The starting design was an 84-residue helical minibinder set against a PAS domain-containing protein from Stappiaceae. Every structure and outcome described here came from a structural model, so each is a plausible prediction that has not been tested by experiment.

Target sequence: MSNNTFVEPLPLSNVESGLAGERAQFLLNTWKDNSGVMIRDSRMTKLSPWLLLTLPSAEPGDVPKITFAGNQTTFRRFFPHALDSEAQKPATSFLPSVYRKGVADAYQTAIRGEPWLDIQRTGNRLGAGVPDMTLQRLLVRFETRSGIVRIFCLMELLEIHEQRDLSDHTRHPHYCPQKPDWHPAYQAMVPPMSERCARIG

Starting binder sequence: MRFARILERLLDMIEPDPAQQRRLARSFRRLIREIGAEAAEVRRRRRRARTPEEREEIEELEEELEFLAEKARNYLEFMEEMSD

The binder's third helix supplied most of the interface. Its F78 lay against a largely hydrophobic patch formed by target S48, L51, L53, F68 and F152, its Y75 hydrogen-bonded to the backbone of target A69, and its M82 rested on target M38 and M44. Binder E70 and E77 formed salt bridges with target K65 and R150. From the first helix, L11 and D12 engaged target R76, while Q21 in the second helix hydrogen-bonded to target S48. Each mutant carried substitutions in the binder and was compared with the template, the best design up to that point.

F78A with M79Y gave a predicted gain. Alanine kept only target F68 from the patch that phenylalanine had covered, while the tyrosine reached F68 from a position that had lacked a steady contact. Binder M82 also picked up target S48, and binder E81 lost target M38. Less bulk at 78 may have let the helix settle differently, but neither substitution was tested alone. This mutant became the template.

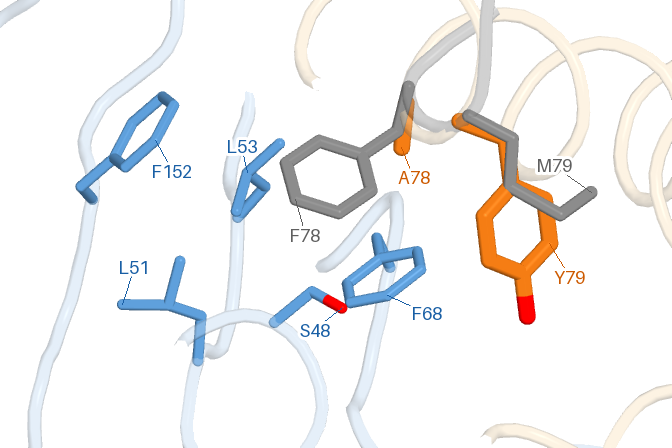
F78A and M79Y beside target S48, L51, L53, F68 and F152, with old side chains gray, new ones orange and target residues blue. Dashes in these pictures mark polar contacts in a single prediction; the discussion ignores those that don't recur across predictions.

E15P, F67A and Y79F together left the prediction essentially unchanged. Proline lay against target T45 and P49, where glutamate had only grazed P49, and alanine preserved the contact with target A87. However, binder position 79 lost target F68, and binder L11 lost its backbone hydrogen bond to target R76. These effects may have cancelled, and the template was kept.

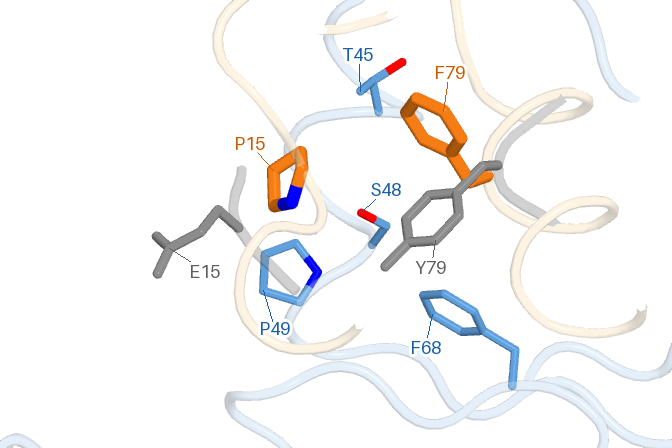
E15P and Y79F with target T45, S48, P49 and F68.

Combining L11H, Q21A and E64Y produced a large predicted loss, and the mutant could not be placed reliably on the target. In the template, L11 had touched target L83, Q21 had hydrogen-bonded to target T45 and S48, and E64 had no steady partner. A more polar residue at 11 or the missing amide at 21 could have been responsible.

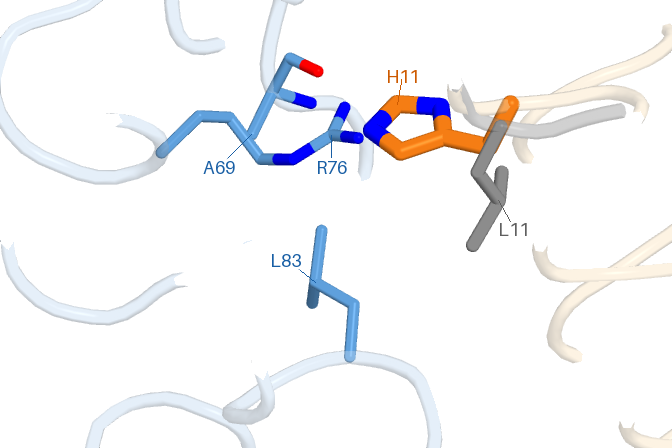
L11H laid onto the template's pose, near target A69, R76 and L83.

Y75F alone caused a large predicted loss, leaving no well-defined binding mode. The tyrosine had rested on target F68 and hydrogen-bonded to the backbone of target A69. Phenylalanine retains the ring but lacks the hydroxyl, which suggested that this template depended on the hydrogen bond.

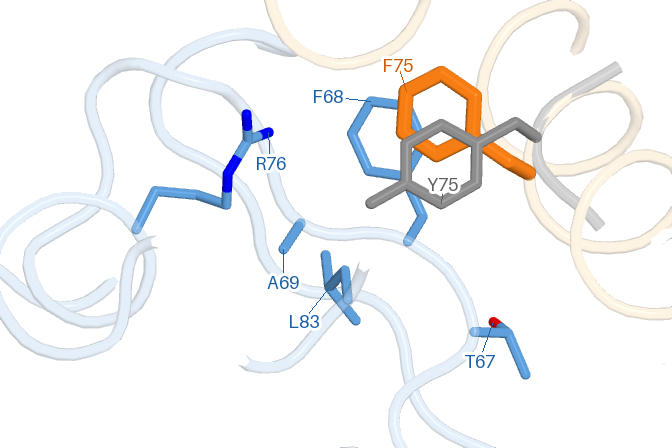
Y75F laid onto the template's pose, near target T67, F68 and A69.

M82F brought neither a predicted gain nor a loss. Like methionine, the ring contacted target M38, M44 and S48, and it exchanged target F68 and D41 for T45 and F152. The site appeared to accept either nonpolar side chain, and methionine stayed in the template.

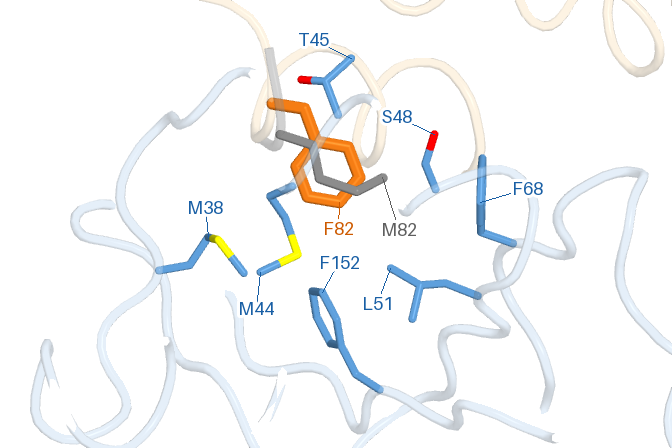
M82F among target M38, M44, T45, S48, F68 and F152.

The mutant carrying E8V, L11H and Y79E showed a large predicted loss and had no dependable placement. Before the change, binder E8 had sat by target D84, binder L11 on target L83 and binder Y79 on target F68. Polar or charged groups probably suited the latter two hydrophobic contacts poorly. L11H had now appeared in two losses, although never by itself.

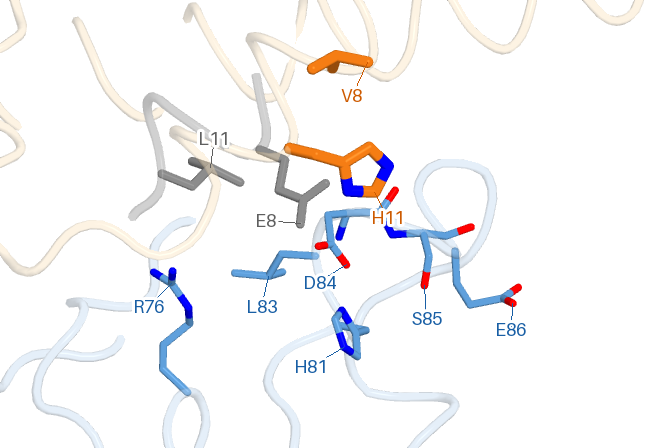
L11H and E8V laid onto the template's pose, near target R76, L83 and D84.

With M82Y, the result was a large predicted loss. Methionine had nestled among target M38, M44, S48 and F68, whereas the mutant found no convincing fit. Since phenylalanine had been tolerated in the same template, the likely difficulty was the added hydroxyl, which needs both room and a hydrogen-bonding partner when buried.

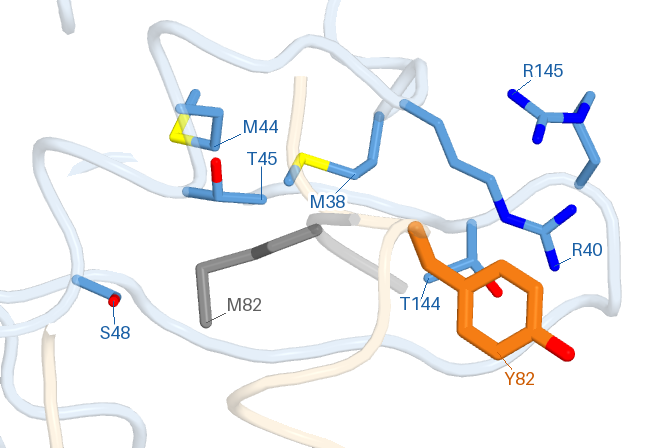
M82Y laid onto the template's pose, near target M38, R40, M44, T45 and S48.

F67H was predicted to be neutral. Histidine maintained the contact with target A87 and added a hydrogen bond to its backbone. An exposed hydrogen bond competes with water, which may explain why this one added little. The substitution was not carried forward.

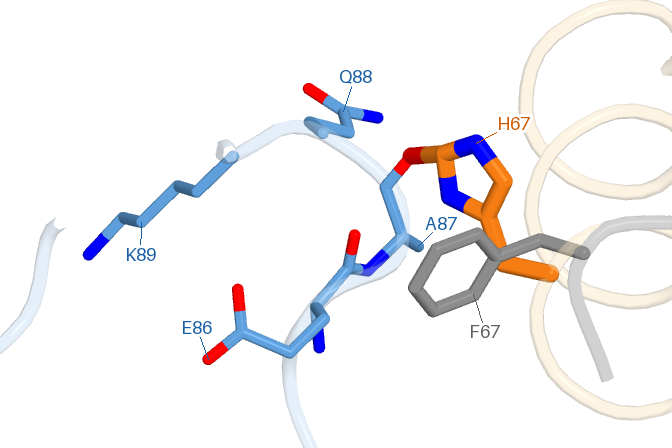
F67H beside target E86, A87, Q88 and K89.

At the binder's C-terminus, D84P yielded a predicted gain and entered the template. Aspartate had leaned on target R40, whereas proline lay against target D41 and S42. Proline restricts the backbone and has no side-chain charge, so it may have steadied the end of the chain next to the acidic D41.

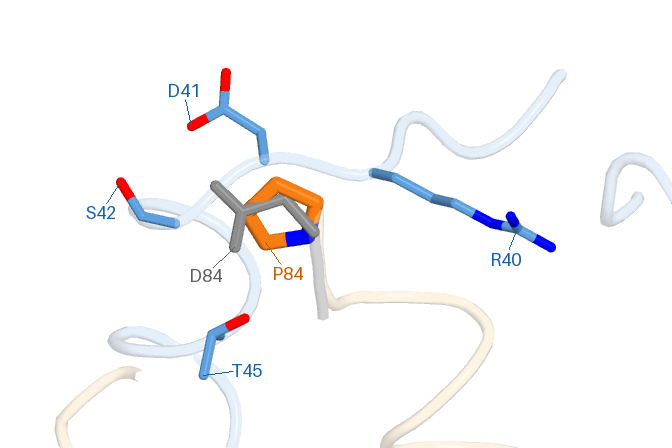
Binder D84P beside target R40, D41, S42 and T45.

K71Q led to a large predicted loss. The lysine, in the third helix, had hydrogen-bonded to the backbone of target L83 and touched target Q88. The mutant adopted a different pose, with the glutamine against target M38. Lysine's reach and charged tip probably helped to fix the helix against that part of the target.

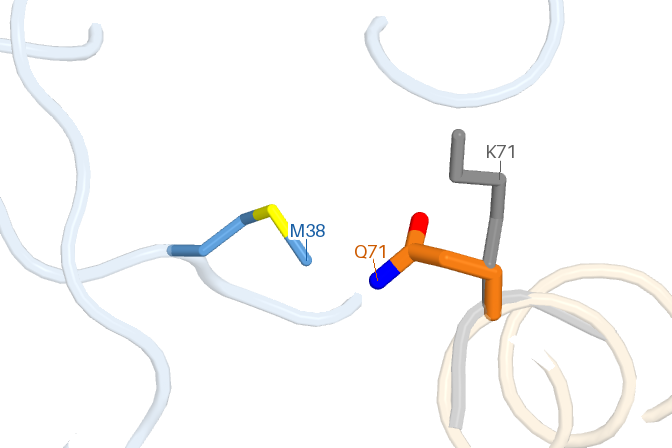
K71Q near target M38, with the template laid onto the mutant's pose.

One helical turn further along, N74S resulted in a large predicted loss. Serine still touched target T67, as asparagine had, and binder E64 and L68 acquired contacts with target Q88 and S85, respectively. The contacts did not explain this outcome.

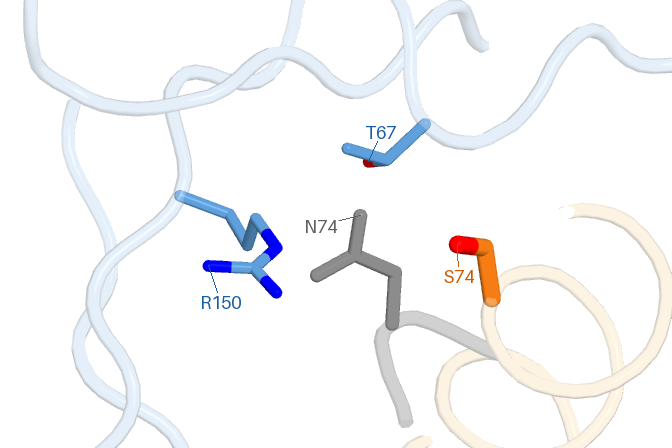
N74S with target T67 and R150.

L11M, E63A and S83T jointly gave a predicted gain. Methionine stayed on target L83 but lacked the backbone hydrogen bond to target R76. Binder position 63 still had no steady partner, and binder 83 remained at the fringe of the interface. Elsewhere, binder E8 gained a hydrogen bond to target S85, binder M82 and P84 reached target F68 and R40, and binder Y75 lost its packing against target A69. The benefit may have come from these scattered adjustments and could not be assigned to one substitution. All three were carried forward.

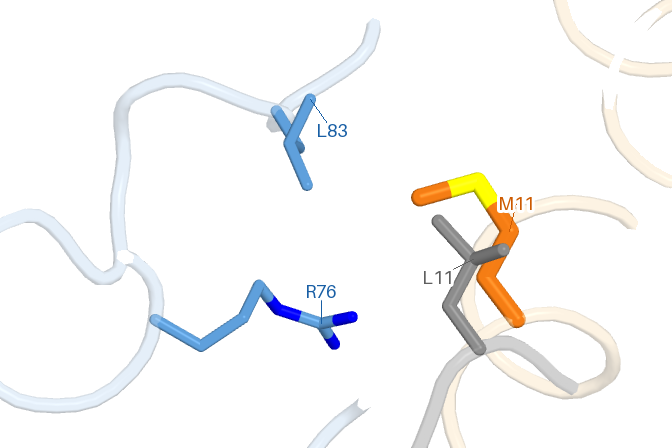
L11M beside target R76 and L83.

Pairing E8A with Y75E brought a large predicted loss. The template's hydrogen bonds from E8 to target S85 and from Y75 to target A69 gave way to another pose, with binder A8 by target R40 and binder E75 bonded to target S146. A carboxylate was probably a poor replacement for the ring on target F68, although E8A may also have contributed.

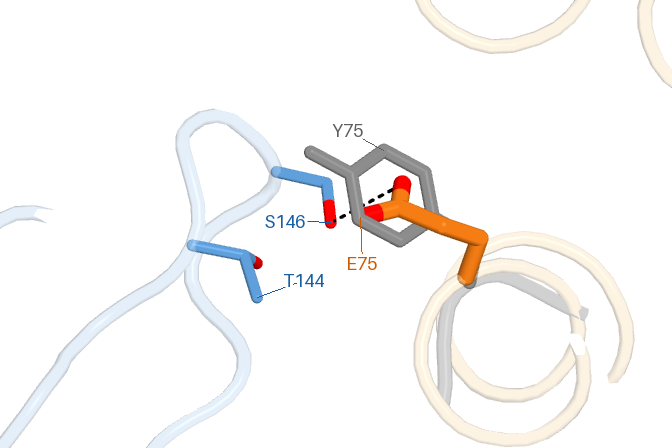
Y75E near target T144 and S146, with the template laid onto the mutant's pose.

I14Q, in the loop after the first helix, produced a predicted gain. Glutamine preserved isoleucine's contacts with target P49 and N71 and added hydrogen bonds to target S48 and N71, including their backbones. An amide can both donate and accept hydrogen bonds, and it apparently satisfied polar groups that isoleucine could only cover. The template now included Q14.

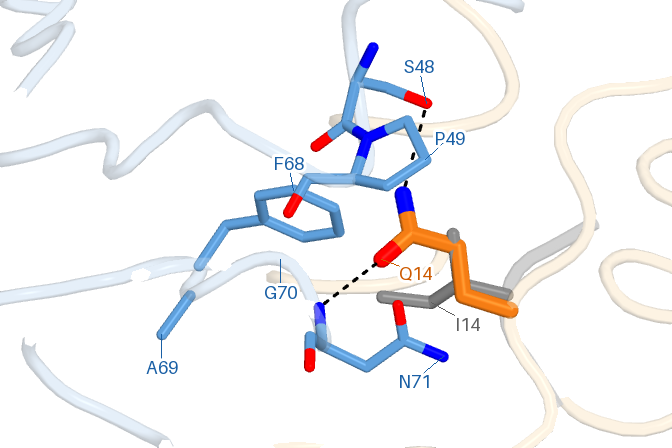
I14Q among target S48, P49, F68, A69, G70 and N71.

Y75F, made in this updated template, gave a large predicted loss. The tyrosine had still joined target F68 and the backbone of A69, and without its hydroxyl the binder again had no reliable position. The substitutions accumulated since the earlier test did not compensate.

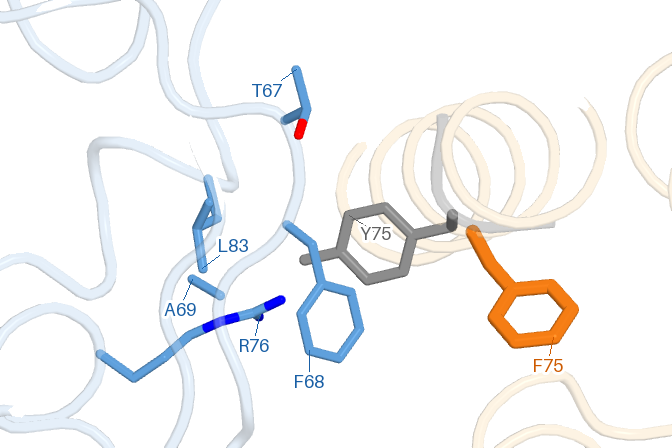
Y75F with target T67, F68, A69, R76 and L83.

For M1W, E70V and E80R together, the outcome was a large predicted loss with no settled binding mode. Binder M1 had made no steady contact, but valine at 70 could not retain the salt bridge to target K65. Binder E80 had bonded through its backbone to target R40, so arginine there may have introduced repulsion. The individual effects were not separated.

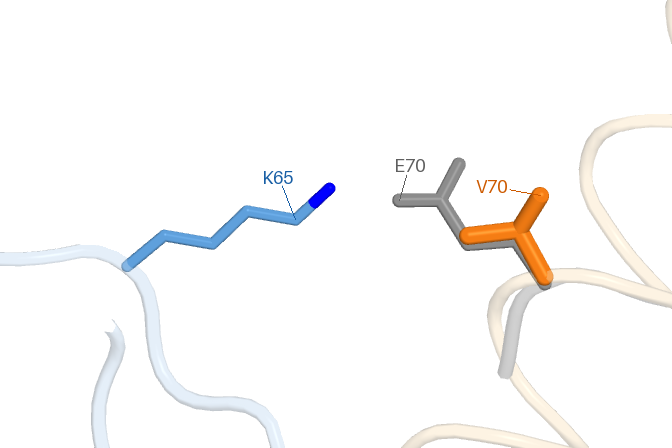
E70V laid onto the template's pose, near target K65.

E15N, A63R and Y75F in combination made no appreciable predicted difference. Binder positions 15 and 63 gave up marginal contacts with target T45 and Q88, and binder F67 lost target S85. The new phenylalanine sat against target F68 and A69 without the hydrogen bond. The hydroxyl was therefore dispensable in this setting, for reasons the contacts did not reveal. The template stayed as it was.

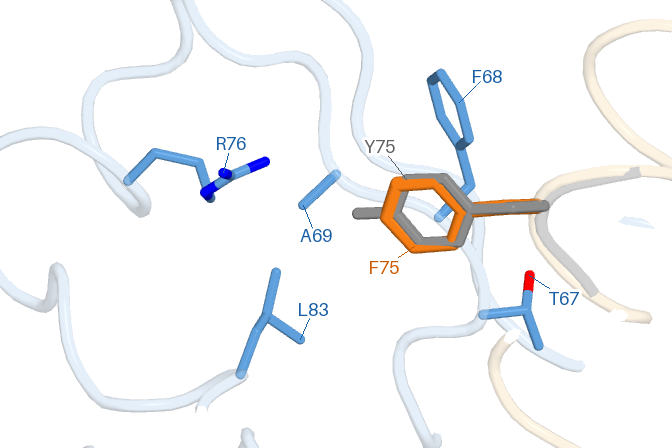
Y75F in the triple mutant, with target T67, F68, A69, R76 and L83.

E8R, E60R and E64Y delivered a predicted gain and were retained. Glutamate at 8 had faced the like charge of target D84. Arginine formed a salt bridge with that residue, lay against target L83 and hydrogen-bonded to the backbone of target P80 in place of S85, although it also approached the positive target R76. Tyrosine at 64 kept the contact with target Q88, and position 60 had no steady partner before or after. Binder M11 recovered the backbone bond to target R76, while binder L68 and M82 lost contacts with target S85 and D41. The charge reversal at 8 was the most plausible cause, but it was not isolated.

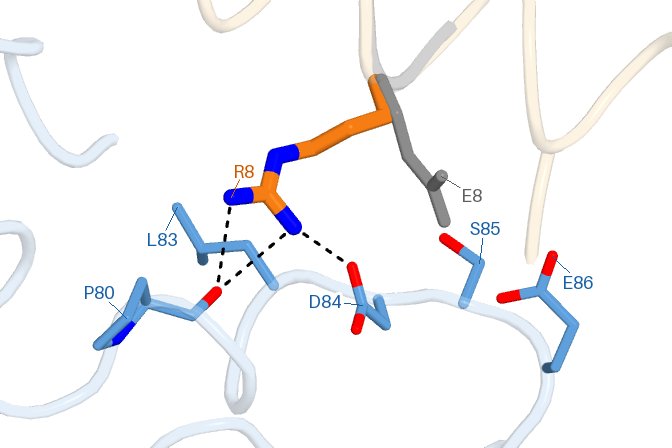
E8R beside target P80, L83, D84, S85 and E86.

This mutant was the best design overall, with a large predicted gain over the start and a confidently modelled interface. It carried E8R, L11M, I14Q, E60R, E63A, E64Y, F78A, M79Y, S83T and D84P.

Final binder sequence: MRFARILRRLMDMQEPDPAQQRRLARSFRRLIREIGAEAAEVRRRRRRARTPEEREEIERLEAYLEFLAEKARNYLEAYEEMTP

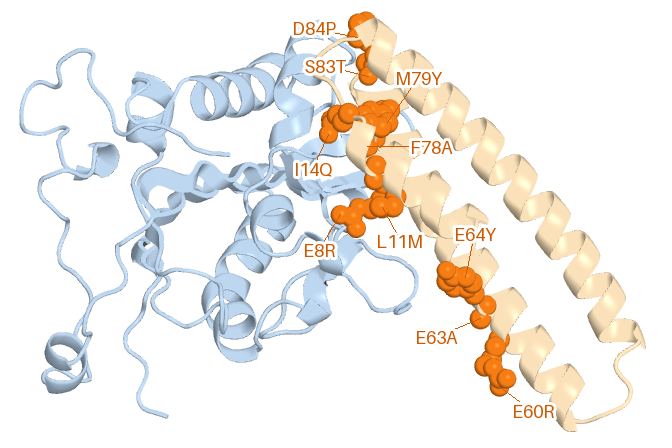
The final complex, with the target pale blue, the binder pale orange and side chains that differ from the start as orange spheres.

Taken together, the predictions favored a third helix that covered target F68 with Y75, a small A78 paired with Y79, and a nonpolar methionine or phenylalanine at 82 against target M38 and M44. They favored keeping binder K71 by the backbone of target L83 and binder N74 on target T67. Acidic residues at binder 70 and 77 stayed paired with target K65 and R150, though neither was tested alone. Around this core, the preferred binder had glutamine at 14 for target S48 and N71, proline at 84 for target D41 and S42, and, on the evidence of combined substitutions, methionine at 11 on target L83 and arginine at 8 opposite target D84. Binder position 67 was permissive.

The predictions argued against M82Y, K71Q and N74S, and against replacing Y75, since even phenylalanine was tolerated only alongside E15N and A63R. L11H, Q21A, E70V, Y75E, Y79E and E80R were also suspect on chemical grounds, but each appeared only in losses shared with other substitutions.